# Side-chain requirements of a nanobody directed at HypA

A glutamate projects from a helix of the bacterial hydrogenase maturation factor HypA, placing a negative charge beside a short stretch of nonpolar surface. This site was the target for a series of nanobody (VHH) designs. All structures and binding outcomes described here were computed by prediction, and none was measured.

Target sequence: MAHEMSVAEAIAVTVLKSARGERAQKVETISLEIGELTFLNPEQVTFWLRELFKNSEASDAEISCKTVPAKVRCKVCDYEGPLEVKDDPLLHTTLPVFACPRCGRGGLEIVEGKDYVIRSIEILKDS

Starting nanobody: QVQLQESGGGLVQAGGSLRLSCTVSGRTDDIVALGWFRQAAGKGREFVAAMNIVIGRTYHTDSVKGRFTISKDSAKNTMYLQMNSLKPEDTAVYYCAHTSNVLYFGRPEIYQNWGQGTQVTVSS

A model of the two together, with the target as the first chain:
């Protein structure tokens, strides 16, 4: 799992390269989707993005994030659905359960929610 | 496809300064970062400093932090390494390299092309 600063650096590179490839005058909005299983803090990612964008085409961009829930598929019984998450009241923690809720076997495949995605970038061009 | 050429090496006394240059040519559109590495006799290549040229962030290994400064002249496609307060331990062949990776700039494995190197010798 990448640290929020490292993730923000990768996002910032992609945004600025895309904007410069389009010869944008500035970046107006950036829409992000952050998977639940990245365990990234969206507020920290956004904080680092604002720092990295200072004095750039994206310095005034509006940044929005949407969390994408985890979705898994069982390789054994073809269950497809949410990843079961258990609260452990003794440890006050939440843990993913990698056993299929239908058949009890291991081997769940993560289908959604393990990655982050730049959904869109809106730019202003000087024309 | 990308070509890199270092210059500016030489002999200098301890406490002195040198400025290395790395001129980049060819197809540079995919470059994310430029890095400096060094190789002392009988040792492997060691990370010195890098610049993410898309976002302007710089990185230095601890032993050179505060003494070496990396910068870039975009008009000349040239990266510089200003080396101050040089020590005999800084003696090495210095290489520049480029990568399209967005992370892990201290790892030589991610760099795609390398310059031929320039010798820096610091006498005591």
């Amino acid at each position: 799992m990448a640290h929020e600063m490292s993730v923000a650096e990768a996002i910032a590179v992609t945004v600025l390269k895309s904007a410069r490839g389009e010869r944008a005058q500035k970046v107006e909005t950036i829409s992000l989707e952050i998977g639940e299983l990245t365990f990234l803090n969206p507020e920290q990612v956004t904080f680092w993005l604002r720092e990295l964008f200072k004095n750039s085409e994206a310095s005034d961009a509006e940044i929005s994030c949407k969390t994408v829930p985890a979705k898994v598929r069982c390789k054994v019984c073809d269950y497809e659905g949410p990843l079961e998450v258990k609260d452990d009241p003794l440890l006050h923690t939440t843990l993913p359960v990698f056993a299929c809720p239908r058949c009890g076997r291991g081997g769940l495949e993560i289908v959604e929610g393990k990655d982050y995605v730049i959904r869109s970038i809106e730019i202003l061009k000087d024309s | 496809q990308v070509q890199l050429q270092e210059s500016g090496g030489g002999l200098v006394q301890a406490g002195g300064s040198l400025r290395l240059s790395c001129t980049v040519s060819g197809r540079t559109d995919d470059i994310v970062a430029l890095g400096w590495f060094r190789q002392a006799a009988g040792k492997g290549r060691e990370f010195v400093a890098a610049m993410n040229i898309v976002i302007g962030r710089t990185y230095h290994t601890d032993s050179v932090k505060g003494r070496f400064t990396i910068s870039k002249d975009s008009a000349k496609n040239t990266m510089y390494l200003q080396m101050n307060s040089l020590k005999p331990e800084d003696t090495a062949v210095y290489y520049c390299a480029h990568t399209s990776n967005v992370l892990y700039f201290g790892r030589p494995e991610i760099y795609q092309n390398w310059g031929q190197g320039t010798q820096v010798t610091v006498s005591s």

Residues are numbered sequentially along each chain, without an antibody numbering scheme. In the starting model, the target glutamate, Glu9, met Arg57 and Tyr59 of the binder's CDR2. Binder residues Val32 (CDR1), Val54 and Ile55 (CDR2) and Val102 (CDR3) gathered around target Val13, while binder Leu103 (CDR3) rested against target Ser6. Each design was made from, and compared with, the best sequence so far, called the parent sequence. All changes were in the binder.

## 1. Val32→Arg, Tyr59→Ile and Leu103→Phe

Where Val32→Arg, Tyr59→Ile and Leu103→Phe were made together, predicted affinity fell steeply. The original residues had touched target Val13, hydrogen-bonded to Glu9 and leaned on Ser6, respectively. The variant could not be placed reliably on the target, so its contacts were unknown, and this design alone could not apportion the loss.

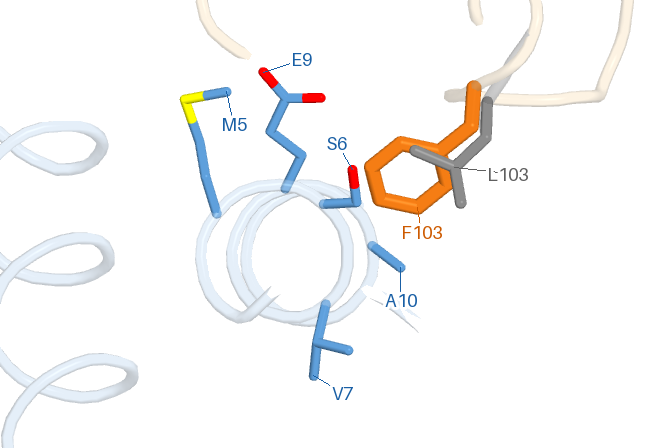
Leu103→Phe, with the variant laid onto the parent's pose, showing the old side chain in gray, the new in orange and target Met5, Ser6, Val7, Glu9 and Ala10 in blue. Each close-up shows one of several predicted models, with close polar atoms joined by dashes; the text follows the consensus of the predictions, so the two can differ.

## 2. Arg57→Thr

What Arg57→Thr produced was weaker predicted binding. Arg57 had lain against target Met5 and Glu9 and formed a salt bridge with the latter, whereas the variant had no dependable binding geometry. Threonine is short and neutral, so it probably lacked both the reach and the charge that suited the glutamate.

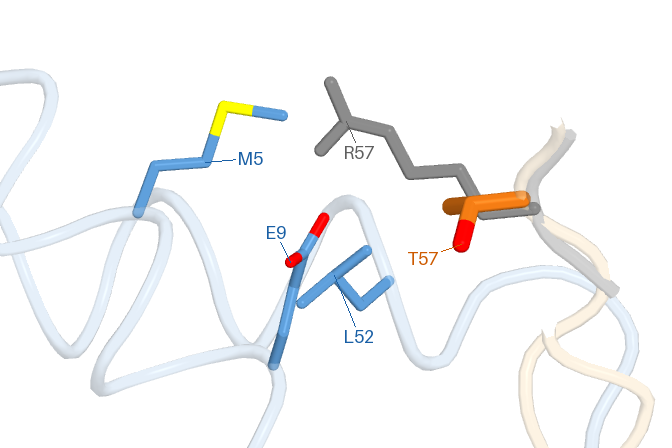
Arg57→Thr beside target Met5, Glu9 and Leu52.

## 3. Asn101→Glu

Against the parent sequence, Asn101→Glu was predicted to leave the nanobody a better binder, and the change was carried forward. Neither asparagine nor glutamate at this CDR3 position engaged the target consistently, so the contacts did not explain the gain.

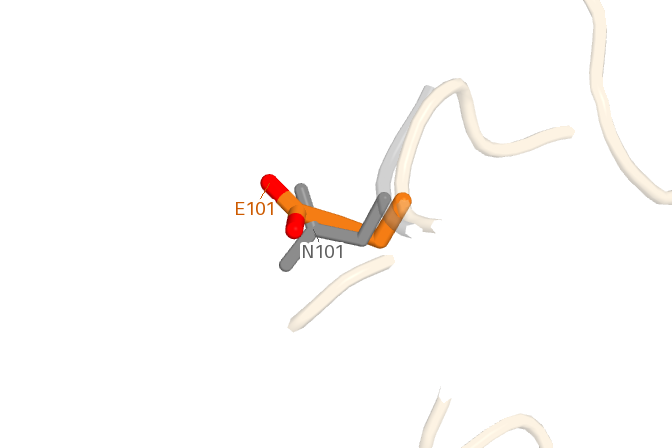
Asn101→Glu, with no target residue near enough to be drawn.

## 4. Tyr59→Phe

Versus the parent sequence, the Tyr59→Phe variant was predicted to be the weaker binder. Tyrosine had hydrogen-bonded to target Glu9, which phenylalanine only grazed. Because the change kept the aromatic ring and removed just the hydroxyl, the loss most likely reflected the value of that group as a donor to the carboxylate.

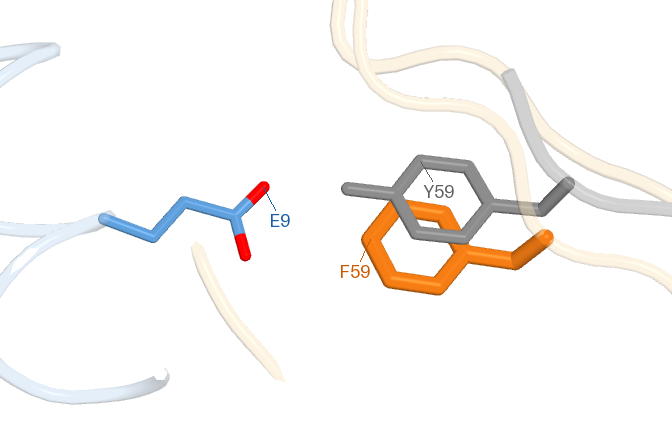
Tyr59→Phe beside target Glu9.

## 5. Ile55→Arg

Introducing Ile55→Arg was expected to make binding much weaker. Ile55 had nestled against target Glu9, Ala12 and Val13, on neighbouring turns of the helix. No trustworthy pose emerged with arginine, whose long, charged side chain was presumably hard to accommodate on this largely nonpolar patch.

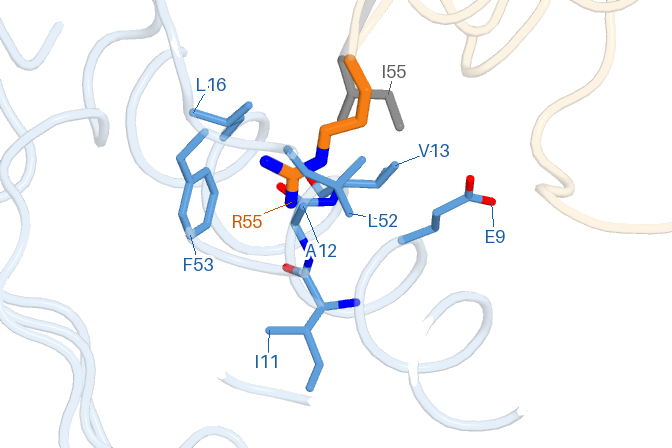
Ile55→Arg, laid onto the parent's pose, among target residues including Glu9, Ala12, Val13, Leu16 and Leu52.

## 6. Asp30→Asn, Ile55→Ala and Leu103→Gly

With Asp30→Asn, Ile55→Ala and Leu103→Gly, the binder's modelled hold on the target loosened greatly. Asp30 in CDR1 had only brushed target Lys17, whereas Ile55 and Leu103 had packed against the helix. The variant's placement was uncertain. Cutting back both hydrophobic side chains plausibly removed useful packing, although the three effects could not be separated.

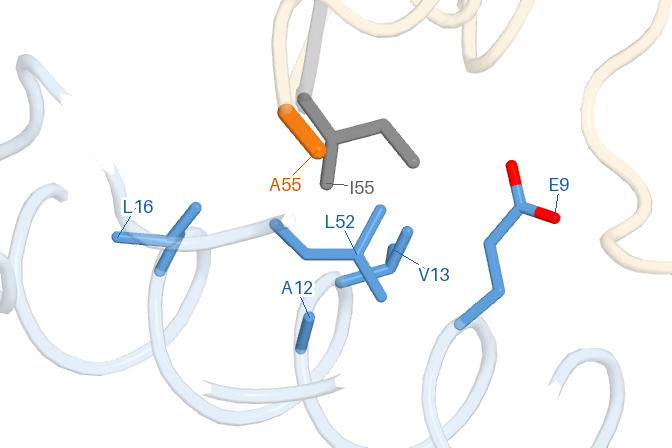
Ile55→Ala beside target Glu9, Ala12, Val13, Leu16 and Leu52.

## 7. Val54→Glu

Where Val54→Glu was made, computed affinity dropped sharply. Val54 had contacted target Val13, Leu16 and Lys17, with a backbone hydrogen bond to Arg20, and the variant found no convincing pose. Although basic target residues lay nearby, a carboxylate was apparently a poor exchange for valine's nonpolar surface.

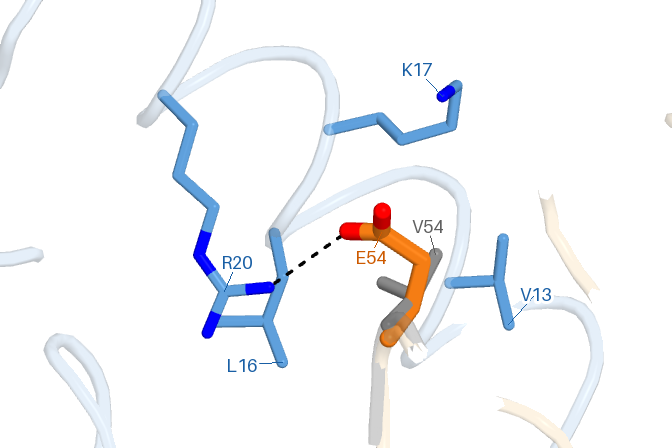
Val54→Glu beside target Val13, Leu16, Lys17 and Arg20.

## 8. Leu103→His

What Leu103→His produced was tighter predicted binding, and the change joined Glu101 in the parent sequence. Histidine preserved leucine's contact with target Ser6 and added a hydrogen bond to that residue's backbone. The imidazole ring offers both a packing surface and polar nitrogens, a combination that probably suited this end of the site.

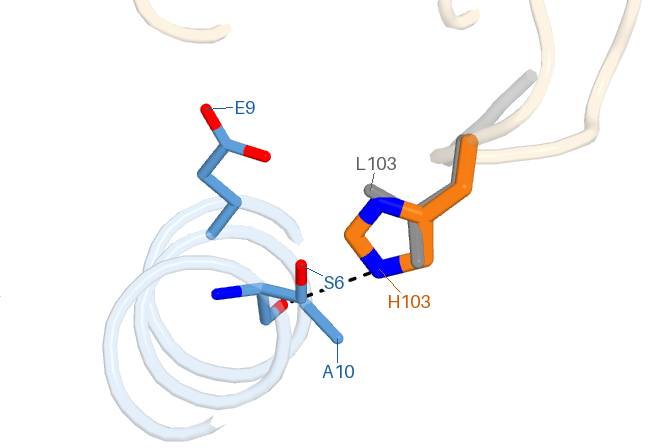
Leu103→His beside target Ser6, Glu9 and Ala10.

## 9. Asp30→Gly, Ile53→Ala and His103→Val

Against the parent sequence, Asp30→Gly, Ile53→Ala and His103→Val were predicted to leave a far poorer binder. Position 30 stayed in marginal contact with target Lys17, and position 53 in CDR2 lost its faint touch on target Arg20. Val103 still met target Ser6 but lacked the hydrogen bond to its backbone.

Elsewhere, binder Asn52 gained a hydrogen bond to target Glu9, and binder Arg57 parted from target Leu52. Removing the histidine probably contributed to the decline, given design 8, but need not have caused all of it.

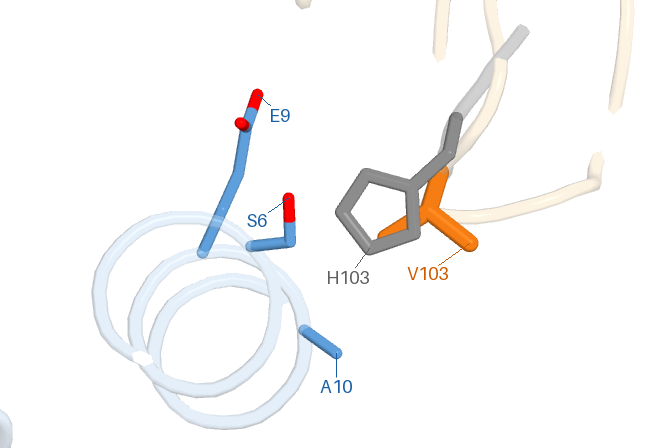
His103→Val beside target Ser6, Glu9 and Ala10.

## 10. Asp29→Asn, Arg57→Ser and Val102→Leu

Versus the parent sequence, the variant carrying Asp29→Asn, Arg57→Ser and Val102→Leu was modelled as the weaker binder. Position 29 in CDR1 skimmed target Lys17 before and after. Ser57 lost arginine's salt bridge to target Glu9 and its contact with Leu52, while Leu102 kept target Ala10 and Val13 but no longer packed against Glu9.

Binder Val32 also left target Val13, and binder His103 lost its hydrogen bond to the Ser6 backbone. The missing salt bridge was a likely contributor, consistent with design 2.

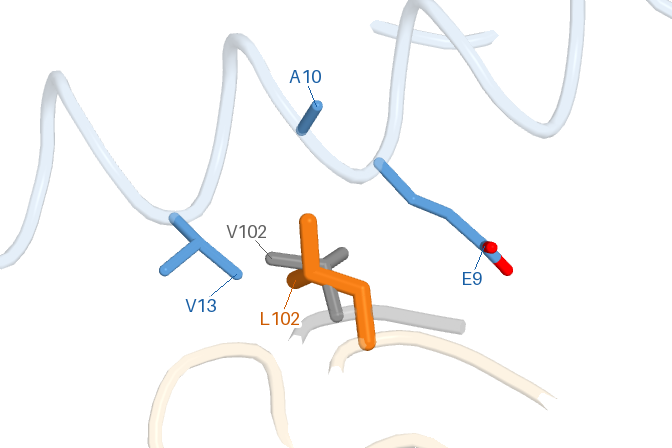
Val102→Leu beside target Glu9, Ala10 and Val13.

## 11. Gly56→Asp, Tyr104→Gly and Gly106→Asp

Adding Gly56→Asp, Tyr104→Gly and Gly106→Asp was expected to make binding tighter, and all three entered the parent sequence. Position 56 in CDR2 and positions 104 and 106 in CDR3 had no persistent target contact before or after, so their own contacts offered no explanation. Exchanging glycines alters backbone flexibility and might have repositioned neighbouring residues, but no single change could be credited.

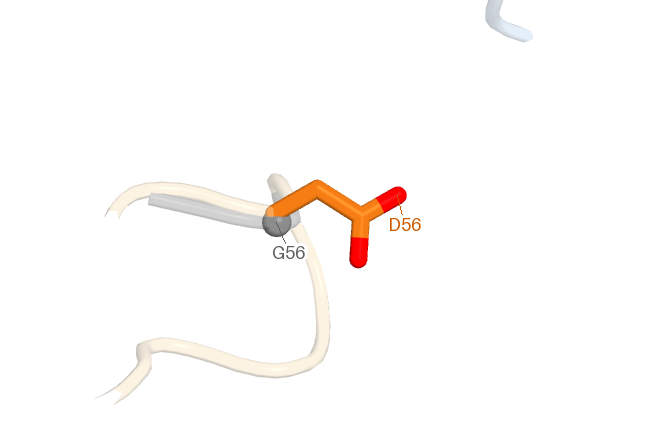
Gly56→Asp, with no target residue close enough to appear.

## 12. Asp29→Pro, Val32→Glu and Ile55→Leu

With Asp29→Pro, Val32→Glu and Ile55→Leu, the predicted hold on the target slackened severely. Pro29 gave up a glancing contact with target Lys17, and Glu32 traded packing against target Val13 for a salt bridge to Lys17. Leu55 retained the same partners as isoleucine. Binder Asp30 also paired with Lys17, while binder His103 lost a hydrogen bond that it made to target Glu9 in the parent.

The new salt bridges thus failed to rescue the design. Exposed ion pairs compete with water and may have repaid little of the lost packing, although the proline or leucine could also have been costly.

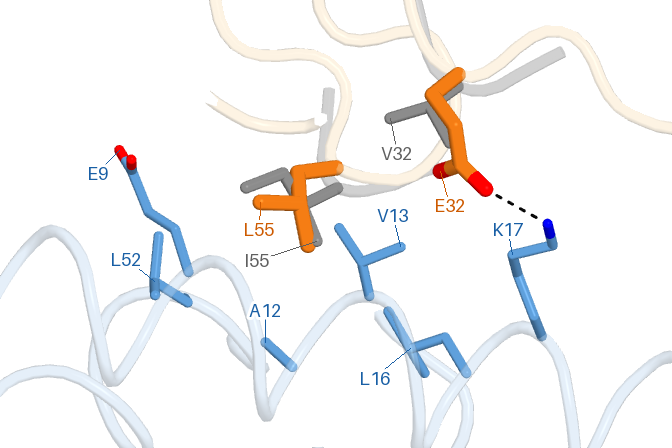
Ile55→Leu and Val32→Glu beside target Glu9, Ala12, Val13, Leu16, Lys17 and Leu52.

## 13. Val32→Arg

Where Val32→Arg was made alone, predicted affinity plunged. Valine had sat against target Val13, and the arginine variant could not be positioned with confidence. Its bulk, or its positive charge near target Lys17, was probably unfavorable. This change could therefore have sufficed for the loss in design 1, though the other two changes there were not shown to be harmless.

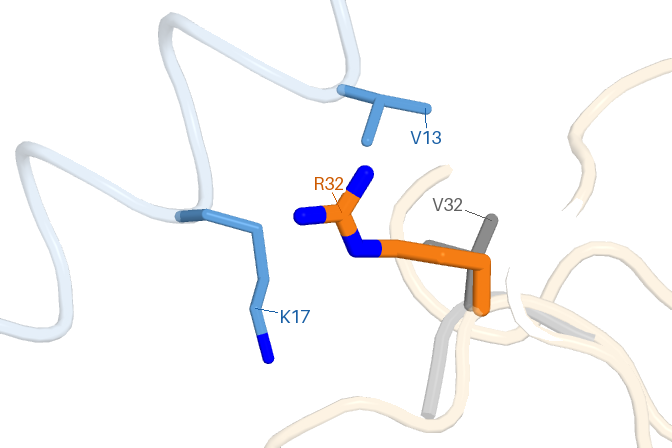
Val32→Arg beside target Val13 and Lys17.

## 14. Val32→Trp, Val102→Tyr and His103→Thr

What Val32→Trp, Val102→Tyr and His103→Thr produced was far weaker computed binding. In the parent, both valines had met target Val13, Val102 had also touched Glu9 and Ala10, and His103 had hydrogen-bonded to target Glu9 and the Ser6 backbone. No reliable complex was obtained for the variant. Large aromatic rings may have crowded the helix, but that effect could not be distinguished from the loss of histidine.

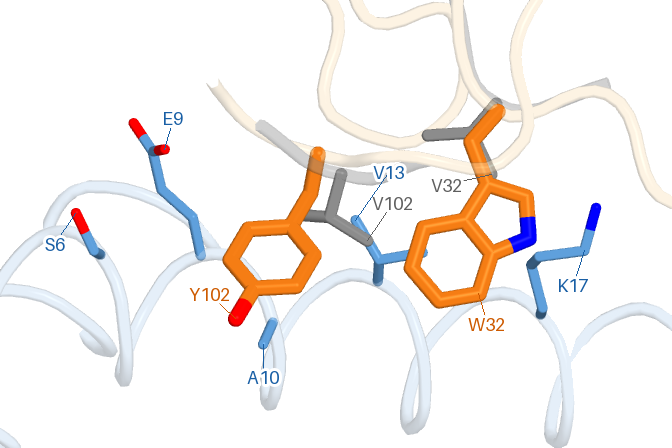
Val102→Tyr and Val32→Trp beside target Ser6, Glu9, Ala10, Val13 and Lys17.

## 15. Ile55→Val, Arg57→Thr and Val102→Ile

Against the parent sequence, Ile55→Val, Arg57→Thr and Val102→Ile were predicted to give a poorer binder. Val55 kept target Ala12 and gained Leu52, but lost Glu9 and Val13. Thr57 replaced the salt bridge to target Glu9 with a hydrogen bond and no longer reached Leu52, while Ile102 retained only target Ala10 and Val13.

Binder Asn52 acquired a hydrogen bond to Glu9, but His103 lost its hydrogen bonds to the target. Neutral donors seemingly did not replace arginine's charge, though the altered packing may also have mattered.

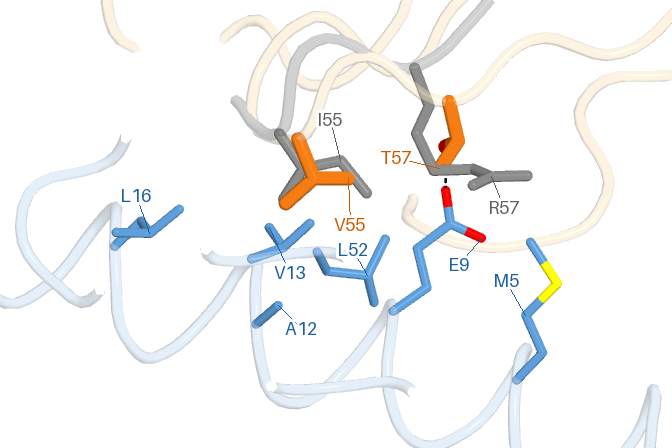
Ile55→Val and Arg57→Thr beside target Met5, Glu9, Ala12, Val13, Leu16 and Leu52.

## 16. Val54→Glu in a later parent

Versus the parent sequence, which had changed since design 7, the Val54→Glu variant was predicted to be the weaker binder, though by less than before. This time Glu54 formed salt bridges with target Lys17 and Arg20, keeping the packing against Val13 and Lys17 and the backbone hydrogen bond to Arg20. Binder Ile31 also gained a backbone hydrogen bond to Lys17.

However, position 54 lost target Leu16, and binder Ile55 lost target Val13. The nonpolar fit appeared to be worth more than the added polar contacts.

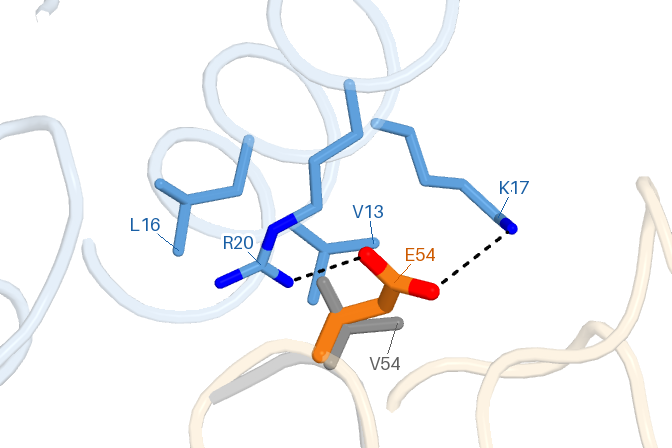
Val54→Glu near target Val13, Leu16, Lys17 and Arg20.

## The resulting nanobody and the preferences of the site

Design 11 was the best overall and was predicted to bind far better than the starting nanobody. It carried Gly56→Asp, Asn101→Glu, Leu103→His, Tyr104→Gly and Gly106→Asp, and its interface was modelled with confidence.

Final sequence: QVQLQESGGGLVQAGGSLRLSCTVSGRTDDIVALGWFRQAAGKGREFVAAMNIVIDRTYHTDSVKGRFTISKDSAKNTMYLQMNSLKPEDTAVYYCAHTSEVHGFDRPEIYQNWGQGTQVTVSS

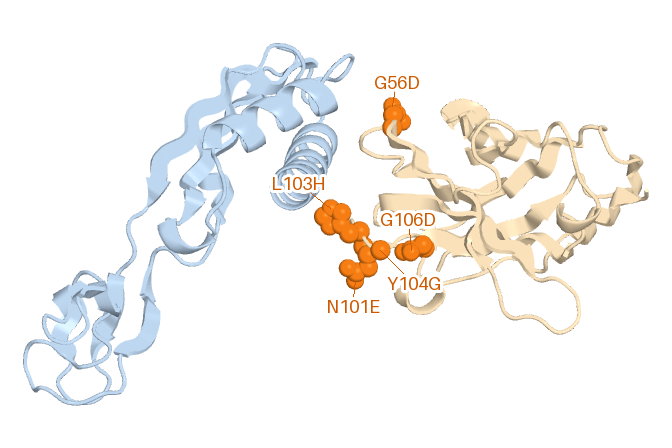
The final complex, with the target in pale blue, the binder in pale orange and the side chains that differ from the start as orange spheres.

The predictions favored compact aliphatic side chains around target Val13, supplied by binder Val32, Val54, Ile55 and Val102. Around target Glu9 they favored polar partners: a long, positive side chain at binder position 57, a tyrosine hydroxyl at 59, and a histidine at 103 that also reached the backbone of target Ser6. Glu101 and the combination of Asp56, Gly104 and Asp106 in the binder were preferred as well, for reasons their contacts did not reveal.

The predictions argued against shortening Arg57 or removing the hydroxyl of Tyr59. On the weaker evidence of combined changes, they also disfavored large aromatics at binder positions 32 and 102 and smaller residues at 55 and 103. Most consistently, they disfavored the charged residues tried at 32, 54 and 55, even where these formed new salt bridges with the target.